Student: What is the target, and where does the binder sit?

Tutor: It is an MmcQ/YjbR family DNA-binding protein from Mucilaginibacter, possibly a single domain. The binder, a nanobody, sits on a mostly helical surface mixing hydrophobic and charged side chains. All structures and outcomes here are computed predictions, not measurements.

Student: These are the sequences, each numbered sequentially rather than by an antibody scheme.

Target: MHTNTLIYLQYIRDIISAMPGTREGICYGTEGFYVQKKLLARMKEDGETLVIHTKTRETWMDIDPETFFITDHYLNSDYILVTLARVQPEDLKKLLGDAWLARAPKTLLKQYLG

Starting nanobody: QVQLQESGGGLVQAGGSLRLSCAASGSLFGPNVEGWYRQAPGKEREFVAGITSSGDLLYADSVKGRFTISRDNAKNTVYLQMNSLKPEDTAVYYCAVVDFLLTLLTGVLGDDDVYWGQGTQVTVSS

In silico complex, binder last:
């Protein structure tokens, strides 16, 4: 595991753990982040690329294709790849928070909203 | 900072319809829910409907099937179409933005985590 990978994981963990119902686990041999049973994000095997669930990936890819991209494996999915060395902290927070909003059970969201 | 201005309230007979509008100004950054709360006299403020920053629609059970929330991104405006209105829908309706970026680290929504409009009165007569 690269030294930067541990720094990235702790930063992601700090963001994810603040959101209700989240947990960590292993996803395809690397660290995955979930809300209950739904995947929000997982670290790629390179330790430098984060896979994040998103419904707006084309917008992100139009803004900065060097940071936000897909490969053929993800073509027919709701996931985007993010280069962690390049991504701005605020963009990462928005992506992870939006992933949570998209994947959290609606009952959890309604309880939190009041 | 986000500033919100509601319009479209009024007096309507039971079974009637109203459409509320909420114009937003300022920057909306980070994960959020834009929508509506309401408060009847002597009652706690309650969630009515919202649109998540991921595009999902949320409705309180008491209004599901009768109210429809929508957004016009070009106008930065959220709408609440209220059909089949009942006397128990009588309340002040508040446009709101719940800013999850400011509150996610605490795990608790406080008064400072929500941007509120000034409110618009909806009165449903029998």
């Amino acid at each position: 595991m690269h030294t930067n990978t541990l720094i990235y994981l702790q930063y992601i963990r700090d963001i994810i753990s603040a959101m209700p119902g989240t947990r960590e686990g292993i996803c395809y041999g690397t660290e995955g982040f979930y809300v209950q049973k739904k995947l929000l994000a997982r670290m790629k095997e390179d330790g430098e690329t984060l896979v994040i669930h998103t419904k707006t990936r084309e917008t992100w890819m139009d803004i900065d294709p060097e940071t936000f991209f897909i490969t053929d494996h993800y073509l027919n999915s709701d996931y985007i790849l993010v280069t962690l060395a390049r991504v701005q902290p605020e963009d990462l927070k928005k992506l992870l928070g939006d992933a949570w909003l998209a994947r959290a059970p609606k009952t959890l969201l309604k309880q939190y909203l009041g | 900072q986000v500033q919100l201005q509601e319009s479209g309230g009024g007096l309507v007979q039971a079974g009637g319809s109203l459409r509320l509008s909420c114009a937003a100004s300022g920057s909306l950054f980070g994960p959020n829910v834009e929508g509506w709360y309401r408060q009847a006299p002597g009652k706690e403020r309650e969630f009515v409907a919202g649109i998540t920053s991921s595009g999902d629609l949320l409705y309180a059970d008491s209004v599901k099937g009768r109210f429809t929330i929508s957004r016009d991104n070009a106008k930065n405006t959220v709408y609440l179409q209220m059909n089949s209105l009942k006397p128990e829908d009588t309340a002040v309706y508040y446009c709101a933005v719940v800013d999850f970026l400011l509150t996610l680290l605490t795990g608790v929504l406080g008064d400072d985590d929500v941007y509120w409009g000034q409110g618009t009165q909806v009165t449903v007569s029998s």

The first trial changes the binder's leucine 101 to isoleucine, in CDR3. What happens?

Tutor: Predicted affinity hardly moves, so the starting design stays. Leucine rests against target Lys93, while isoleucine finds no steady partner, suggesting that this contact is dispensable.

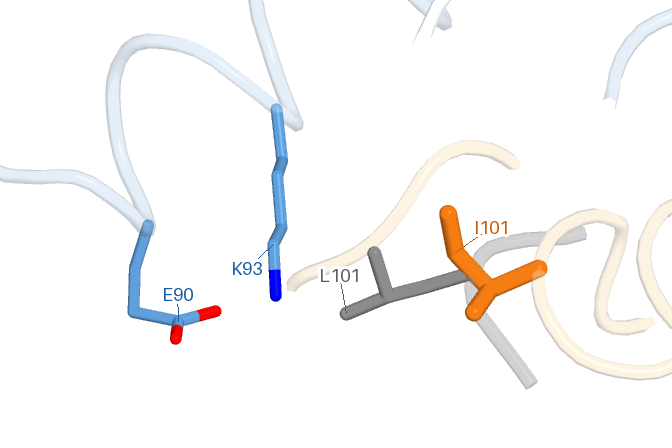
Leucine 101 to isoleucine near target Glu90 and Lys93, with the old side chain gray, the new one orange and target residues blue. In every panel, a dashed line is a polar contact in that particular model; the text counts only contacts that most of the models share.

Student: And leucine 109 to arginine, also in CDR3?

Tutor: Predicted affinity rises, making this the best design so far. Leucine packs against target Tyr112, whereas arginine only grazes Tyr112, Leu113 and Gly114. These contacts don't explain the gain.

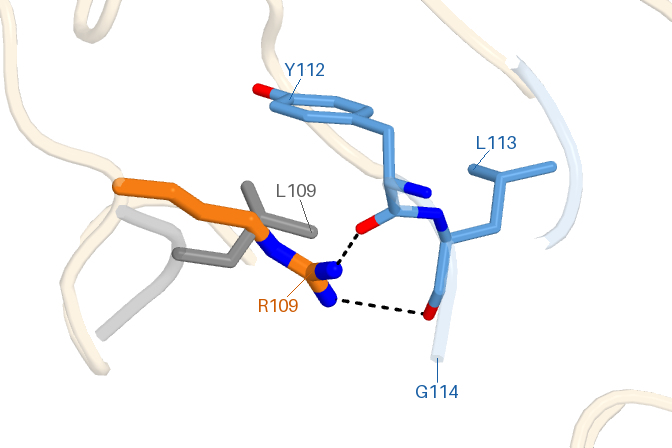
Leucine 109 to arginine, with target Tyr112, Leu113 and Gly114.

Student: What about proline 31 to arginine and asparagine 32 to tyrosine in CDR1, with phenylalanine 100 to glutamine in CDR3?

Tutor: The combination is predicted to be damaging. The pose shifts, and Tyr32 takes over proline's contacts with target Lys94 and Gly97. Neither Arg31 nor Gln100 holds a partner, whereas phenylalanine lies against target Met19, Gly97, Trp100 and Tyr112. Losing that hydrophobic packing may hurt, but no substitution is isolated.

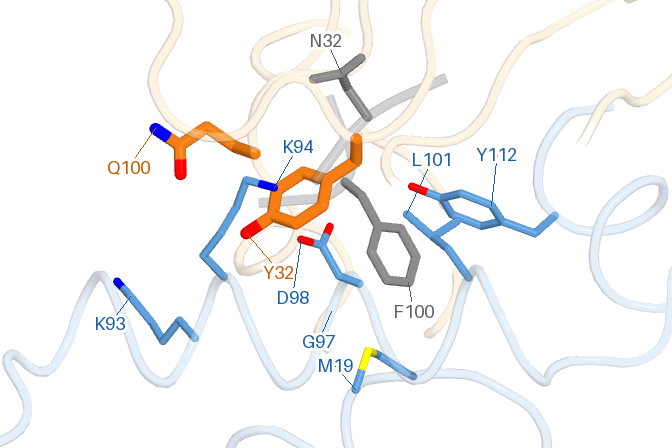
Asparagine 32 to tyrosine and phenylalanine 100 to glutamine, with target Met19, Lys94, Gly97 and Tyr112.

Student: Valine 33 to aspartate, in CDR1?

Tutor: Predicted affinity falls sharply, and no reliable pose emerges. Valine touches target Leu113, and burying a carboxylate against that hydrocarbon is probably costly.

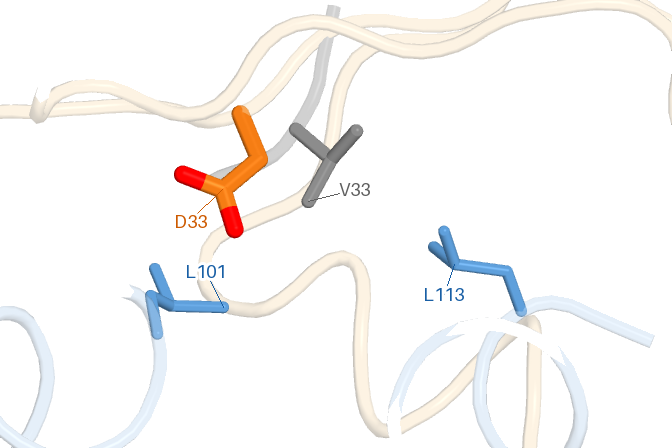
Valine 33 to aspartate, laid onto the earlier pose, with target Leu101 and Leu113.

Student: Suppose CDR2 takes serine 54 to arginine and tyrosine 59 to asparagine, alongside phenylalanine 100 to methionine?

Tutor: Together they lower predicted affinity. Arg54 keeps target Ala102 but also meets Lys55, a like charge. Asn59 preserves the backbone hydrogen bond to target Lys110, and Met100 lies against target Trp100, Leu101 and Tyr112. Binder Ser53 loses its hydrogen bond to target Asp98. The blame can't be apportioned.

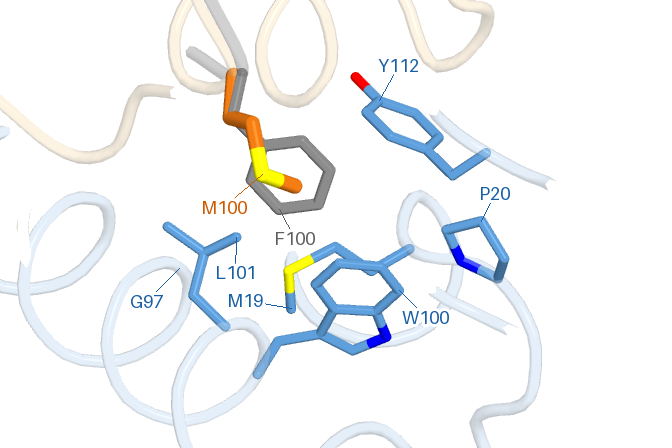
Phenylalanine 100 to methionine, with target Met19, Trp100, Leu101 and Tyr112.

Student: How does serine 54 to tryptophan fare?

Tutor: It is predicted to be damaging. Serine touches only target Ala102; tryptophan adds Lys55, Asp98 and Leu101, with a hydrogen bond to Asp98's backbone. Added contact brings no benefit, perhaps because the ring crowds this spot.

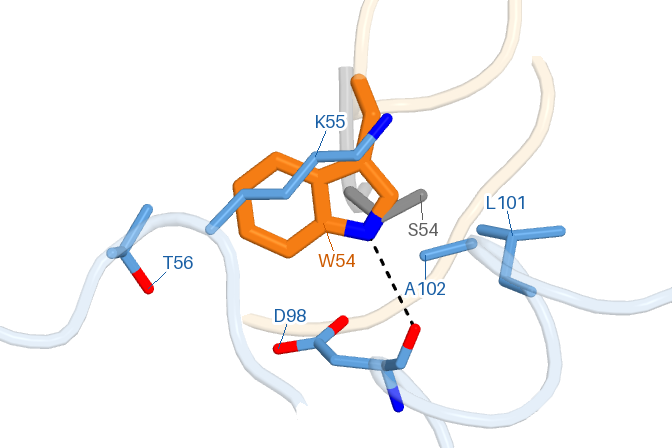
Serine 54 to tryptophan, with target Lys55, Asp98, Leu101 and Ala102.

Student: And leucine 58 to tryptophan, in CDR2?

Tutor: Predicted affinity falls. Leucine fits against target Lys106 and Leu109, while tryptophan trades Leu109 for Lys110 and Leu113. Binder Tyr59 loses its backbone hydrogen bond to Lys110, so the bulk may displace its neighbour.

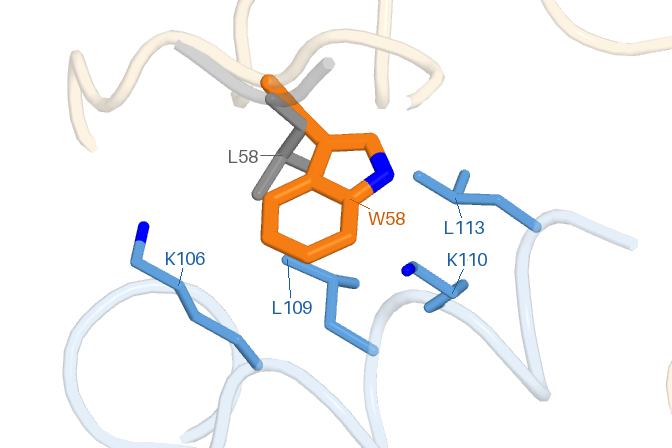
Leucine 58 to tryptophan, with target Lys106, Leu109, Lys110 and Leu113.

Student: What does the binder's leucine 101 to asparagine do?

Tutor: It is predicted to be advantageous and joins Arg109 in the best design so far. Like isoleucine, asparagine gives up target Lys93 without a replacement, while binder Val98 gains contact with target Tyr112. A polar side chain may suit a position that buries little.

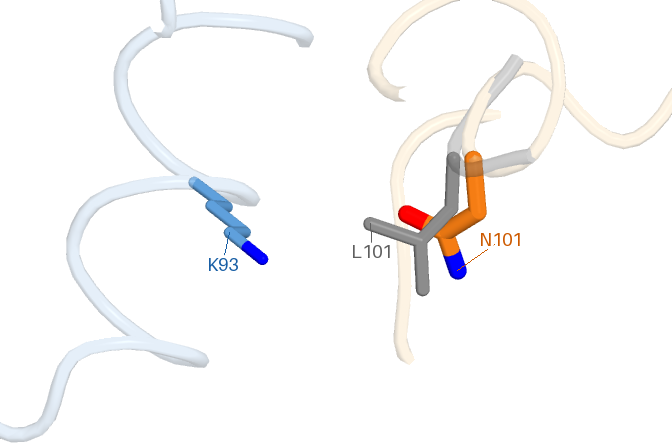
Leucine 101 to asparagine, with target Lys93.

Student: Phenylalanine 100 to methionine, on its own?

Tutor: Predicted affinity rises, and Met100 is carried forward. Methionine exchanges the ring's contacts with target Met19, Gly97, Trp100 and Tyr112 for one with Leu101. Binder Leu104 gains a backbone hydrogen bond with target Met19, though some contacts elsewhere disappear. A flexible hydrophobic chain may let CDR3 settle better. Its earlier companions may have masked this benefit, although the background also differs.

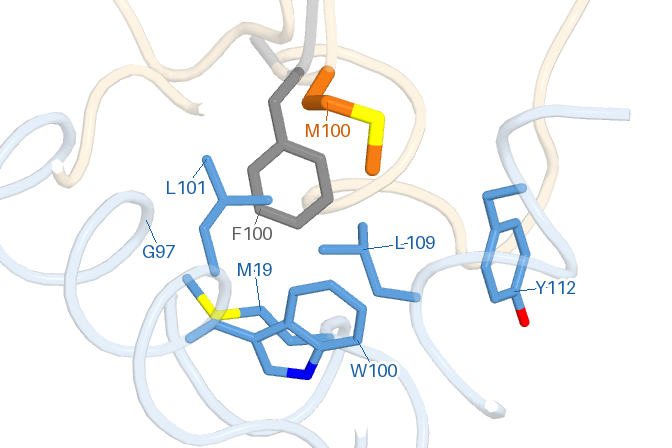
Phenylalanine 100 to methionine, with target Met19, Gly97, Trp100, Leu101 and Tyr112.

Student: Threonine 103 to isoleucine, in CDR3?

Tutor: The substitution is predicted to be tolerated, with no real gain, so threonine stays. Both branched side chains lean on target Tyr112, and the hydroxyl seems to matter little.

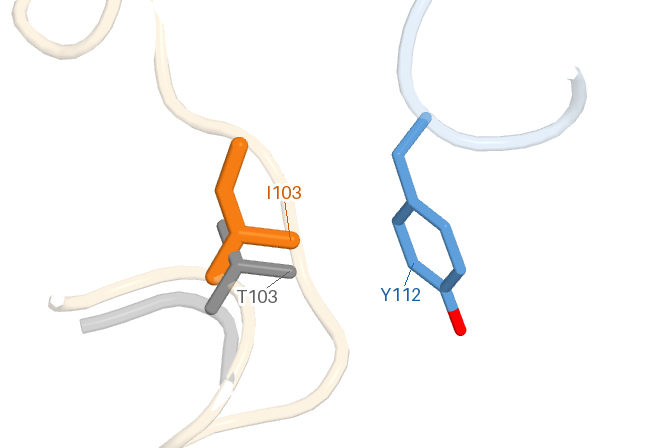
Threonine 103 to isoleucine, with target Tyr112.

Student: What if CDR3 takes leucine 104 to isoleucine, arginine 109 to isoleucine and aspartate 112 to arginine?

Tutor: The set is predicted to be advantageous and becomes the best design so far. Residue 104 leaves target Met19, Gly97 and Trp100 for Tyr11, Asp14, Ile15 and Lys93. Residue 109 swaps the hydrogen bond it has by now formed with target Tyr112's backbone for packing against Pro20. Where aspartate has no steady partner, Arg112 lies along target Tyr112 and hydrogen-bonds to its backbone and Leu113's. Arginine suits exposed carbonyls near a helix end, but the credit belongs to the set.

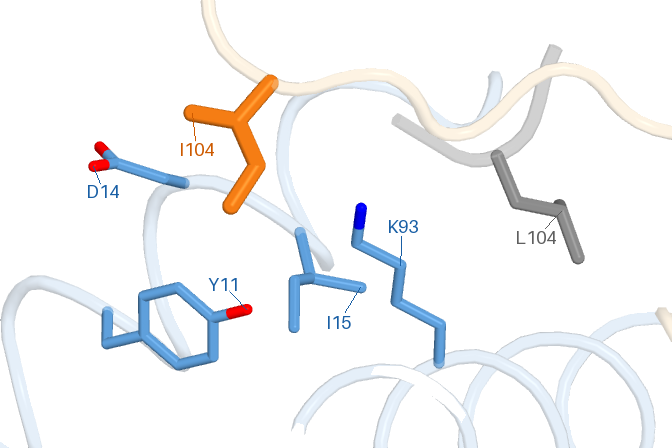
Leucine 104 to isoleucine, with the old binder laid onto the new pose, beside target Tyr11, Asp14, Ile15 and Lys93.

Student: Asparagine 32 to valine, in CDR1?

Tutor: Predicted affinity falls steeply. Both side chains merely brush target Leu101, but binder Phe29 loses its backbone hydrogen bond to target Lys94, and Pro31 and Ser54 also lose contacts. Asparagine may support the loop's shape.

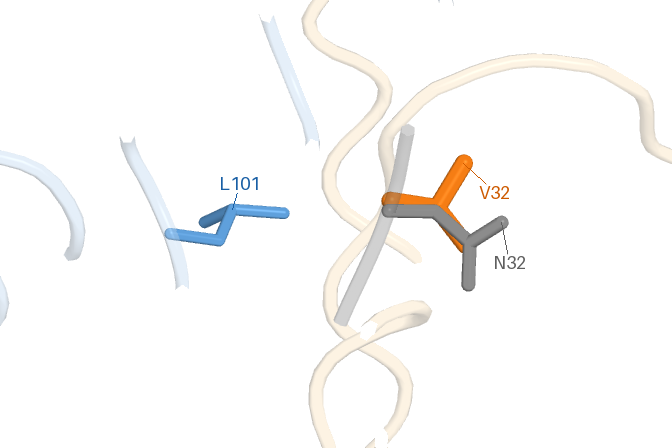
Asparagine 32 to valine, with target Leu101.

Student: How about glycine 30 to phenylalanine, proline 31 to alanine and serine 54 to threonine?

Tutor: This combination is predicted to be damaging. Phe30 reaches target Glu90, whereas glycine just skims Lys94. Ala31 trades target Lys94 for Asp98, and Thr54 loses target Ala102. Replacing both glycine and proline could reshape CDR1, though no single cause is separable.

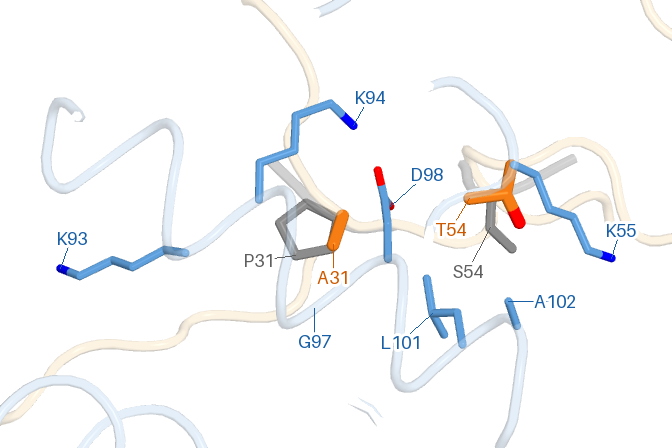
Proline 31 to alanine and serine 54 to threonine, with target Lys94, Gly97, Asp98 and Ala102.

Student: And glycine 30 to lysine?

Tutor: A large fall in predicted affinity follows. Either residue hardly meets target Lys94, yet binder Phe29's hydrogen bond to it disappears. The loop may need glycine's backbone freedom, and like charges may repel.

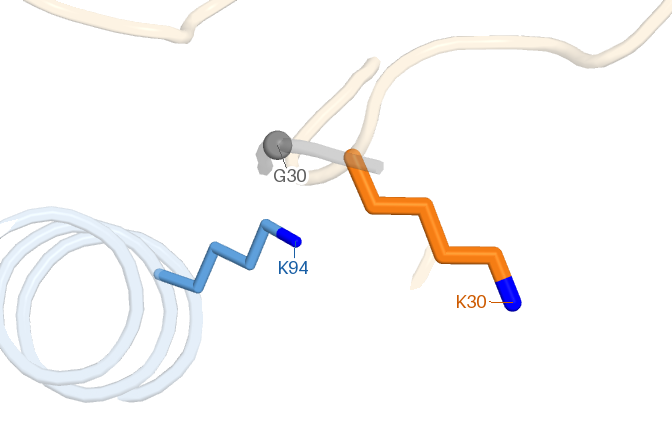
Glycine 30 to lysine, with target Lys94.

Student: Proline 31 to threonine?

Tutor: That is predicted to be severely damaging. Threonine keeps target Gly97, adds Leu101 and hydrogen-bonds to Asp98, but both it and binder Phe29 lose target Lys94. The new bonds apparently cannot replace proline's packing and rigidity.

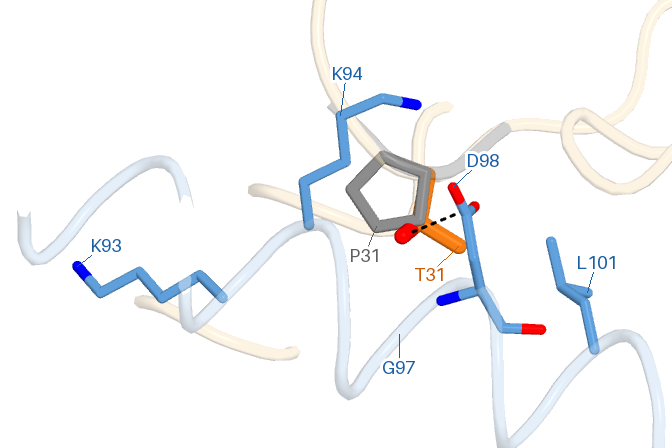
Proline 31 to threonine, with target Lys94, Gly97, Asp98 and Leu101.

Student: What about proline 31 to valine, serine 53 to aspartate and arginine 112 to methionine?

Tutor: Predicted affinity falls drastically, leaving no trustworthy pose. The proline ring is gone, a carboxylate replaces the hydroxyl bonded to target Asp98, and methionine cannot make arginine's side-chain hydrogen bonds. Any of these could contribute.

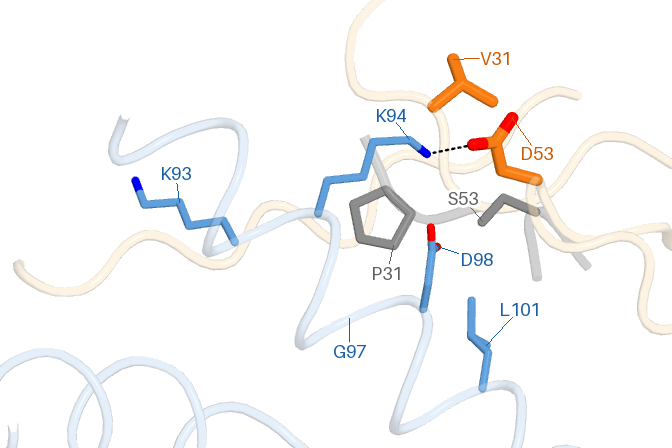
Serine 53 to aspartate and proline 31 to valine, with target Lys94, Gly97 and Asp98.

Student: Which design is best overall?

Tutor: The one carrying Met100, Asn101, Ile104, Ile109 and Arg112, all in CDR3. Its predicted affinity is far above the starting design's, and its interface is confidently modelled.

Final nanobody: QVQLQESGGGLVQAGGSLRLSCAASGSLFGPNVEGWYRQAPGKEREFVAGITSSGDLLYADSVKGRFTISRDNAKNTVYLQMNSLKPEDTAVYYCAVVDMNLTILTGVIGDRDVYWGQGTQVTVSS

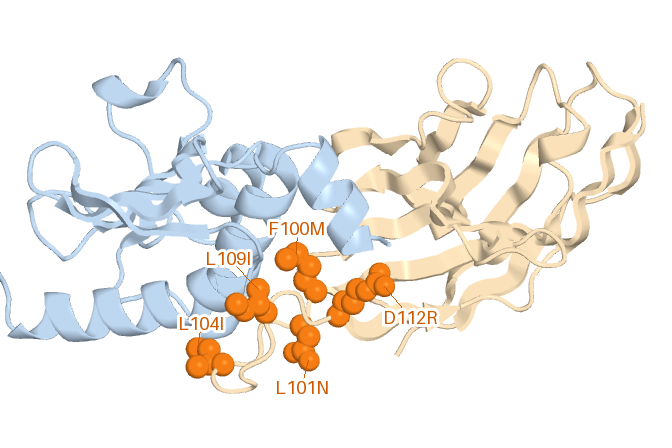
The whole final complex, with the target pale blue, the binder pale orange and side chains that differ from the start as orange spheres.

Student: So what does this target want?

Tutor: The predictions favor hydrophobic cover for target Leu113, from binder Val33, Phe47 and Val98, and a flexible Met100 against target Met19, Trp100, Leu101 and Tyr112. In CDR3 they also favor polar Asn101 and, as a set, Ile104 beside target Tyr11 and Ile15, Ile109 on Pro20, and Arg112 bonding to the backbone of Tyr112 and Leu113.

They favor keeping the binder's Gly30, Pro31 and Asn32, which appear to position CDR1 against target Lys94. In CDR2, the preferred design retains Ser53 bonded to target Asp98, a small Ser54, and Leu58 against target Lys106 and Leu109. Binder Asp56 and Asp61 form salt bridges with target Lys55 and Lys110, though neither is tested.

The predictions argue against a negative charge at binder position 33, tryptophan at 54 or 58, and substitutions that pull CDR1 away from target Lys94, even when they add contacts.